Engineer: The target is a bacterial TfoX C-terminal domain-containing protein, possibly just one domain of it: MKISDMRGLGPKSSERLSAVGIDTAEKLEEIGAVAAYRLLSDAFPDWVSPNALWGMQAALMEIDWRQLPRELKDQLLDELES

The binder is a 120-residue nanobody that starts as: EVQLVESGGGVVQPGRSLRLSCAASGFTDPFHAMHWVRQAPGKGLEWIGNILRLGTKYYNPSLKSLVTISRDDSTNTLYLQMNSLRAEDTAIYYCARSSPSGDTFGLAYWGKGTLVTVSS

Folding the sequences together gives this model.
């Protein structure tokens, strides 16, 4: 499944994720949103924001990113800082 | 044509365990995540957790110690194992999955739910 076919991710997300070797939904699931966020932050430091983390996580979970439980967002941030 | 049917609900004593099932049918491509959600009497919907295509699981952190989600791909059946049940776990339990036009939690396909009553 292409990244651009995922809910809440589009051509720009697909382009940037592909640039770091993540060109399918399955690859994104294998690596996880936090690890993907780190790769994107390293490759595109001026373009990546916390919303990118929420977007990728919600896309994996197939829910609207605005509906992510707050406690889950806190866990993702803790993982990112560890 | 997509159908989600929950089962396994009923009346149980506090402290007991219960496993709910969700039979899924009519999917031509099973890449979509499956979710468990519950609604206690007089309250809003509470997301419990999900399982992704490759088996990755995410849980509501407030429920993580009480529940385990699993899936049998051979029967297209989603499970919710609940342990150490309390009266506050009394709710209608739904399985659900997303669609492009999603509704609550971005989930458009919902089962009818199965009632779990925890009462002594």
């Amino acid at each position: 499944m292409k990244i651009s076919d995922m809910r809440g991710l589009g051509p720009k997300s697909s382009e940037r994720l592909s640039a770091v070797g993540i060109d399918t939904a399955e690859k994104l699931e294998e690596i996880g949103a936090v690890a993907a966020y780190r790769l994107l932050s390293d490759a595109f430091p001026d373009w990546v924001s916390p919303n990118a983390l929420w977007g990728m996580q919600a896309a994996l979970m197939e829910i609207d990113w605005r509906q992510l439980p707050r406690e889950l967002k806190d866990q993702l941030l803790d993982e990112l800082e560890s | 044509e997509v159908q989600l049917v929950e089962s396994g609900g009923g009346v149980v004593q506090p402290g007991r365990s219960l496993r709910l099932s969700c039979a899924a049918s009519g999917f031509t491509d099973p890449f979509h995540a499956m979710h468990w959600v519950r609604q206690a009497p007089g309250k809003g919907l509470e997301w419990i957790g999900n399982i992704l295509r490759l088996g990755t699981k995410y849980y509501n952190p407030s429920l993580k110690s009480l529940v385990t989600i699993s899936r049998d791909d051979s029967t297209n059946t989603l499970y919710l194992q609940m342990n150490s049940l309390r009266a506050e776990d009394t709710a209608i339990y739904y399985c659900a999955r997303s669609s492009p036009s999603g509704d609550t939690f971005g989930l458009a396909y919902w089962g009818k739910g199965t009632l779990v009553t925890v009462s002594s």

Where does it sit?

Analyst: Numbering each chain sequentially, the target site spans helical residues E26, E29, E30, Q57, L60, M61, E71, L72 and Q75, and loop residues M1, R7, E62, I63, D64, Q67 and P69. All structures and binding outcomes here are computed, not measured.

Engineer: Each step changes the working design, the best binder so far. In A33W+L52K+Y58Q, the old alanine contacts target E62, the leucine E29, L60 and M61, and the tyrosine Q57. Would this disrupt binding?

Analyst: Yes, predicted binding is far worse. No reliable pose emerges, so crowding or lost hydrophobic packing is only a guess.

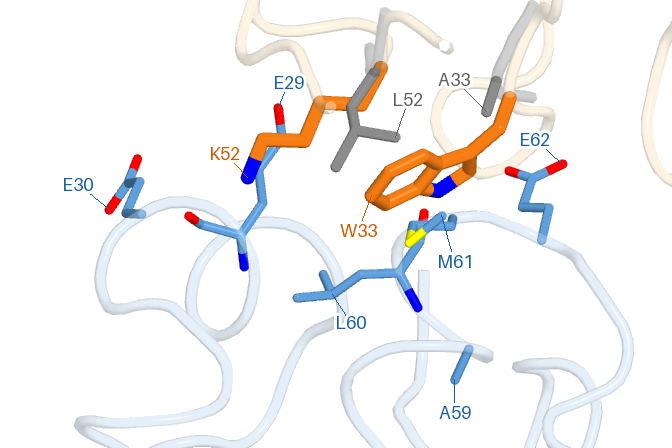
A33W+L52K overlaid on the earlier pose near target E29, L60, M61 and E62, with old side chains gray, new ones orange and target residues blue. Throughout, dashed lines are the polar contacts of just the one model drawn; the text counts only contacts that most of the models share.

Engineer: In T56A+S98H, the threonine hydrogen-bonds to target E29 and the serine to E62's backbone. Does the pair strengthen, weaken or preserve binding?

Analyst: Weakens, by this estimate. The pose is uncertain, but both changes remove a bonding hydroxyl, which may be the cost.

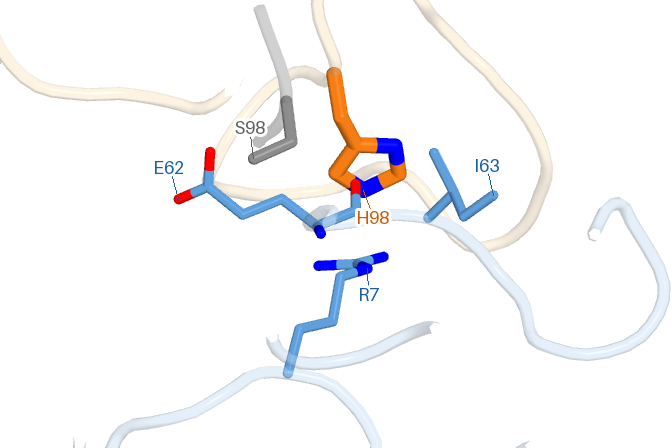
S98H beside target R7, E62 and I63.

Engineer: A33R+R53Y replaces the alanine against target E62 and an arginine grazing E29. Where does it stand?

Analyst: Behind the working design in predicted binding. Without a dependable pose, contacts cannot explain why.

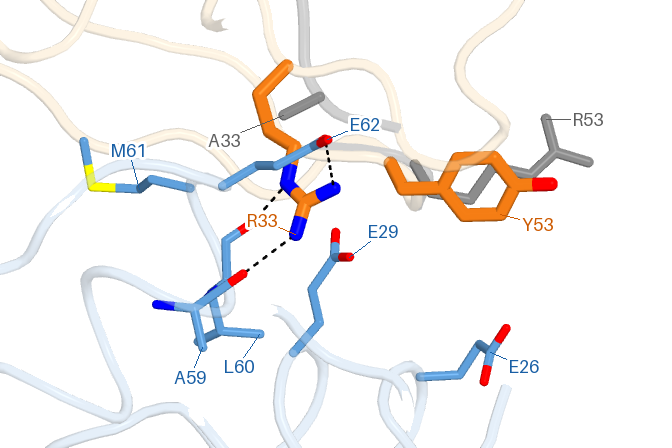
A33R+R53Y near target E26, E29, M61 and E62.

Engineer: S98A+S99G replaces the serine bonded to target E62 and another whose backbone bonds to R7. Would binding suffer?

Analyst: No, predicted binding improves, and both changes carry forward. A98 still rests against target E62, while G99 only brushes R7. Target E62 gains packing from binder F31 and backbone-mediated hydrogen bonds with H32 and H35, though H32's packing goes. Smaller residues may let the neighboring loop settle around that glutamate.

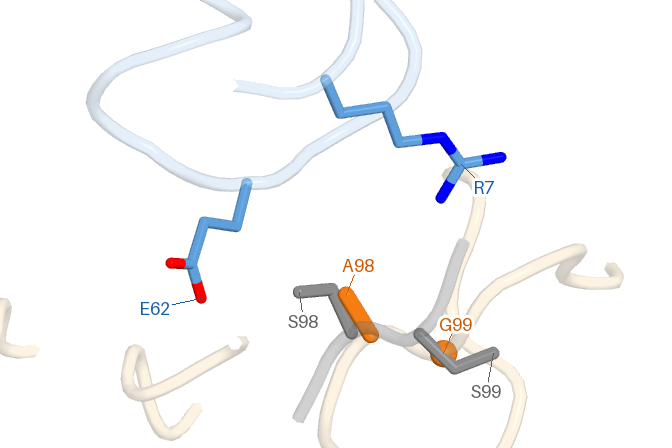
S98A+S99G beside target R7 and E62.

Engineer: For A33E+G106Q, the old backbones hydrogen-bond to target E62 and R7, respectively. What is your estimate?

Analyst: Much weaker predicted binding, with no trustworthy pose. A glutamate could repel target E62, and glutamine might distort the backbone at 106.

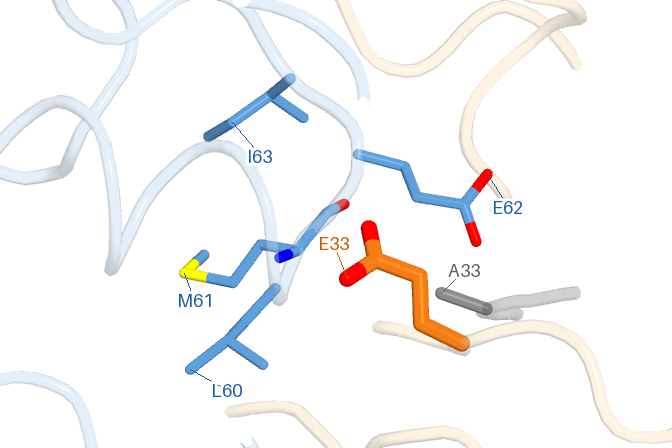
A33E near target L60, M61, E62 and I63.

Engineer: Binder R53 now forms a salt bridge with target E26, while binder S101 grazes R7. Where does R53Y+S101A stand?

Analyst: Behind, as modelled. Y53 lies against target E26 and its backbone bonds to E29, while A101 stays marginal. The salt bridge is gone, along with the recently gained E62 contacts, and either loss could matter.

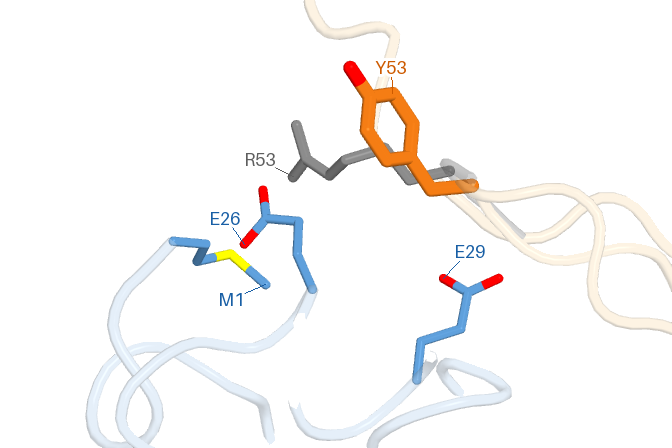
R53Y beside target M1, E26 and E29.

Engineer: P30S+S101G+D103G changes residues that only skim target E62, R7 and Q67, respectively. Would it disrupt binding?

Analyst: No, it enhances predicted binding and joins the working design. S30 skims target M1 and E62, G103 skims Q67, and G101 has no lasting contact. Binder G99 gains a backbone hydrogen bond to target R7, so the benefit may come indirectly from more pliable loops. Shedding a negative charge near an acidic site could also help.

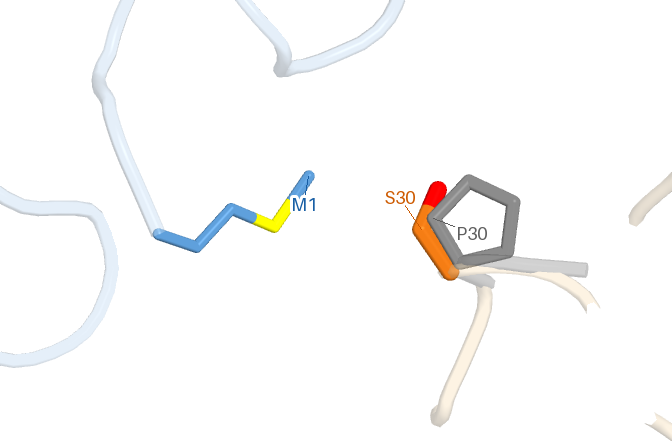
P30S beside target M1.

Engineer: In A33Y+T56R, the alanine's backbone bonds to target E62, and the threonine holds E29 through backbone and side chain. Stronger, weaker or unchanged?

Analyst: Weaker, by this estimate, and the pose shifts. Y33 contacts target L60 and E62 but loses the backbone bond. R56 bonds to the backbones of target E29, E30 and I31, yet binder F31 loses its packing. Bulk at 33 may displace the binder at a cost that new bonds cannot repay.

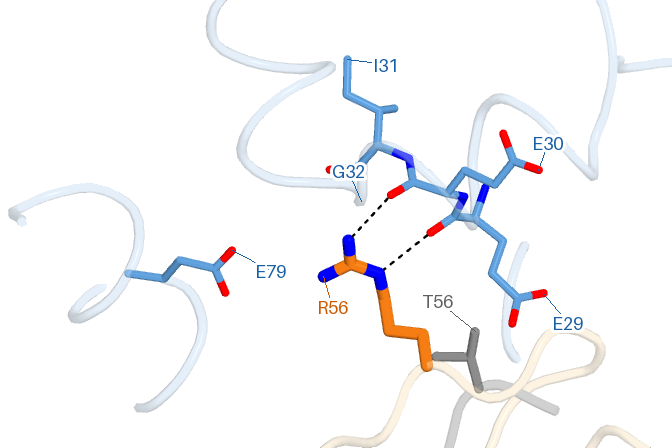
T56R near target E29, E30, I31 and G32.

Engineer: Consider F31H+Y59H+F105L. F31 rests on target R7 and E62, and Y59 brushes L72. F105 lies against target I63 and Q67, with backbone bonds to D64 and Q67. How does the variant compare?

Analyst: It falls behind in the prediction. Neither histidine keeps a steady contact, and L105 merely grazes I63 and Q67, without those bonds. The phenylalanine rings may help seat their loops.

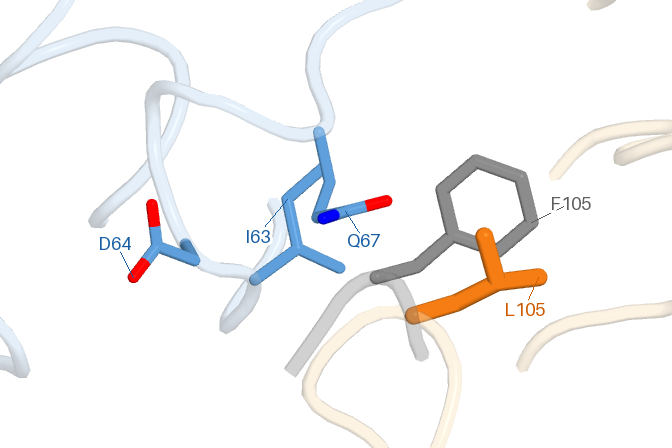
F105L beside target I63, D64 and Q67.

Engineer: In L54H+T104H, the leucine covers target E26, E29 and E30, with a backbone bond to E29, and the threonine grazes Q67. Is binding disrupted?

Analyst: Yes, it is predicted to weaken. H54 retains only E26, while H104 still grazes Q67. Histidine may fit this helix surface less well than a flexible nonpolar chain.

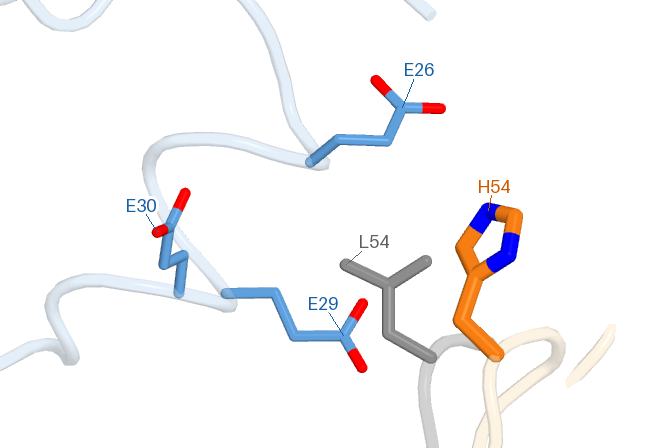
L54H beside target E26, E29 and E30.

Engineer: R53K+F105I replaces the arginine touching target M1 and pairing with E26, and the phenylalanine engaging I63, D64 and Q67. Your best estimate?

Analyst: Weaker binding is expected. K53 keeps the salt bridge but loses the packing, and I105 only brushes Q67. Preserving charge and hydrophobicity appears insufficient, so shape probably matters too.

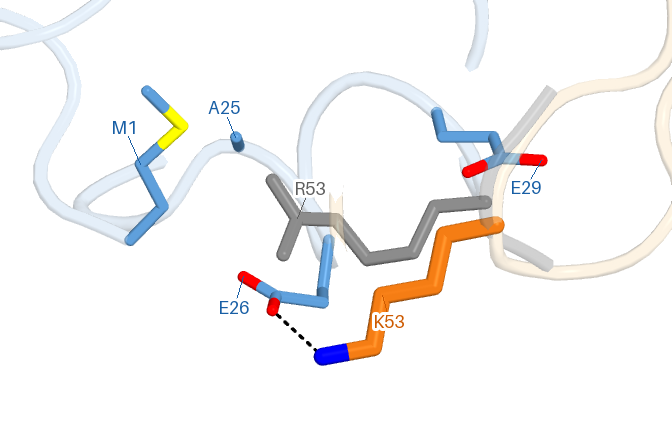
R53K near target M1, A25, E26 and E29.

Engineer: In Y59T+G99I, the tyrosine skims target L72 and the glycine's backbone bonds to R7. Where does that land?

Analyst: Far behind, as computed. Neither new residue holds a contact, and binder F31 loses its packing on target R7 and E62. A branched side chain at 99 may upset the loop arrangement.

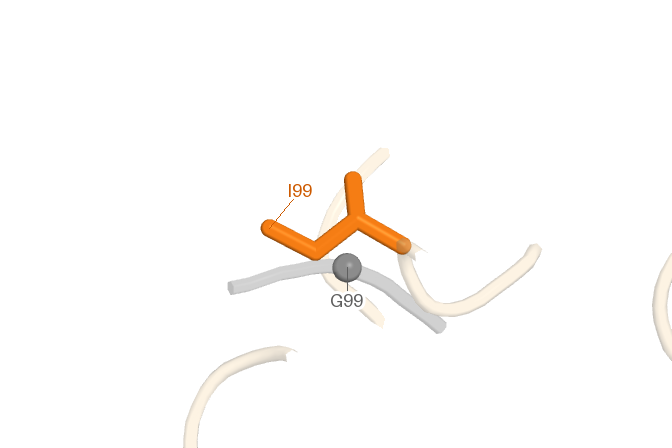
G99I with the old binder overlaid on the new pose and no target residue near enough to draw.

Engineer: F31M+G99K replaces the ring against target R7 and E62 and that same glycine bonded to R7. Would it disrupt binding?

Analyst: Yes, modelled binding drops. M31 has no stable contact, K99 only grazes R7, and binder N50 loses its bond to target M61. This again suggests that 99 prefers a small residue, although the missing ring could contribute.

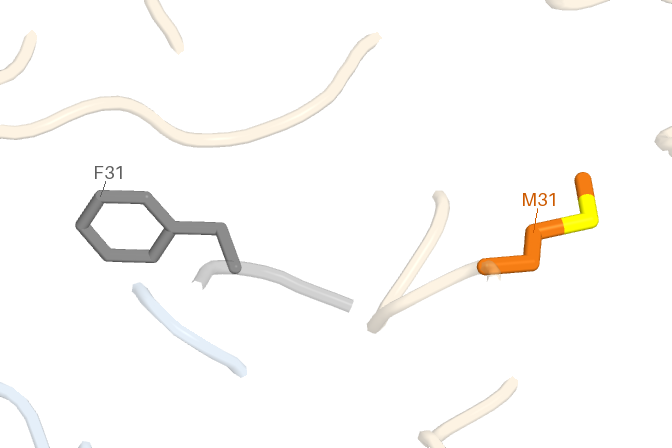
F31M with the old binder overlaid on the new pose and no target residue within drawing range.

Engineer: In R53Y+L107K, the arginine contacts target M1 and pairs with E26, while the leucine brushes E62. Does binding strengthen, weaken or hold?

Analyst: It weakens greatly, by this estimate. Y53 just reaches target E29, K107 has no steady partner, and binder F31 trades target R7 and E62 for M1 and A25. The lost salt bridge is a plausible cause, as is the new charge at 107.

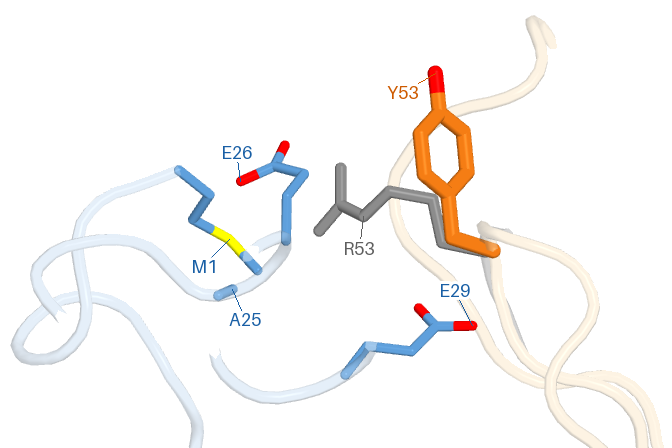
R53Y near target M1, A25, E26 and E29.

Engineer: In N50S+T104P, the asparagine hydrogen-bonds to target M61's backbone and the threonine skims Q67. Where does this stand?

Analyst: Far ahead in predicted binding, so both changes carry forward. S50 only brushes M61, and P104 still skims Q67. Binder A33 gains packing on target M61, while binder H32 trades its backbone bond to E62 for a side-chain bond and packing. Binder F31 loses its packing. These contacts hardly explain so large a gain. Perhaps serine makes room for M61, or proline steadies its loop.

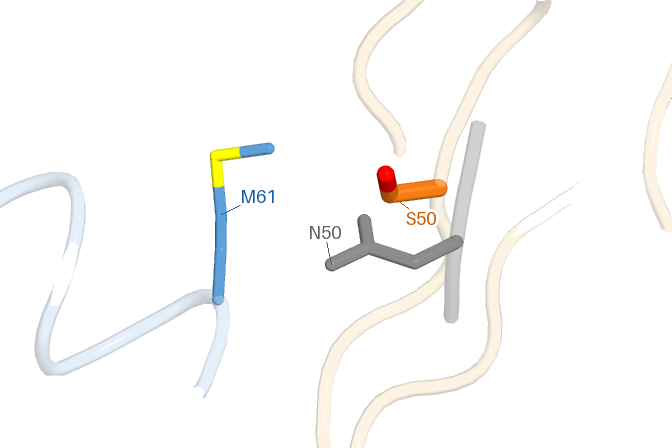
N50S beside target M61.

Engineer: In L54M+Y59N, the leucine lies on target E26 and E29, with a backbone bond to E29, and the tyrosine now grazes Q75. Would binding suffer?

Analyst: No, predicted binding looks about the same, and the working design stays as it is. Both replacements keep the old contacts, suggesting that methionine can stand in for leucine here.

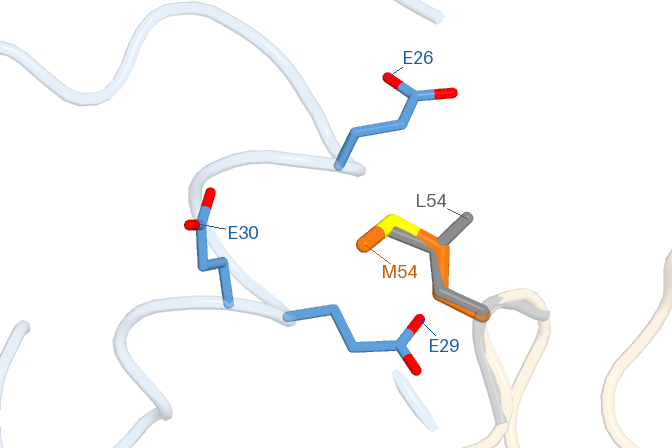
L54M beside target E26, E29 and E30.

Engineer: Which design is best overall?

Analyst: The one carrying P30S+N50S+S98A+S99G+S101G+D103G+T104P, predicted to bind far better than the start: EVQLVESGGGVVQPGRSLRLSCAASGFTDSFHAMHWVRQAPGKGLEWIGSILRLGTKYYNPSLKSLVTISRDDSTNTLYLQMNSLRAEDTAIYYCARAGPGGGPFGLAYWGKGTLVTVSS

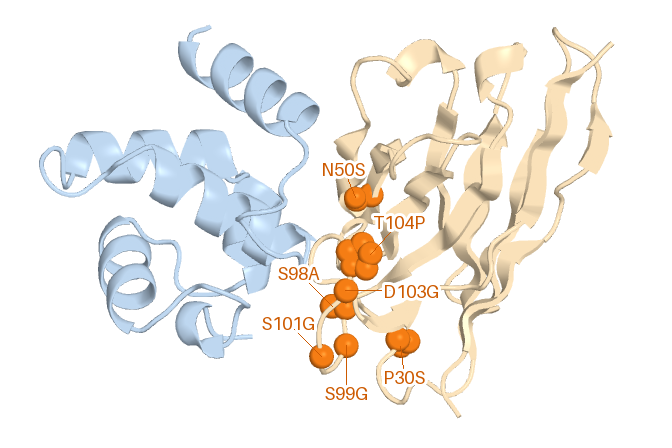
The whole final complex, target pale blue and binder pale orange, with side chains that differ from the start as orange spheres.

Engineer: What does this target want from a binder?

Analyst: Changes always come in groups here, so individual preferences are inferences. The predictions favor surrounding target M61 with binder A33, H35, W47 and L52, while H32 and the backbone of A33 hydrogen-bond to target E62.

Along the acidic helix, they favor arginine at 53 for target E26, leucine or methionine at 54, and threonine's hydroxyl at 56 for E29. An aromatic F105 appears to support backbone bonds to target D64 and Q67, with binder G106 bonding to R7. Binder Y58, N60 and P61 extend the packing across target Q57, L72, E71 and Q75, and binder L107 covers I63.

The favored designs have small residues at 30, 50, 98, 99, 101 and 103, and proline at 104, even where direct contact is slight. The predictions argue against bulk or charge at 33 and 99, tyrosine at 53, and exchanging the ring at 105 for an aliphatic chain.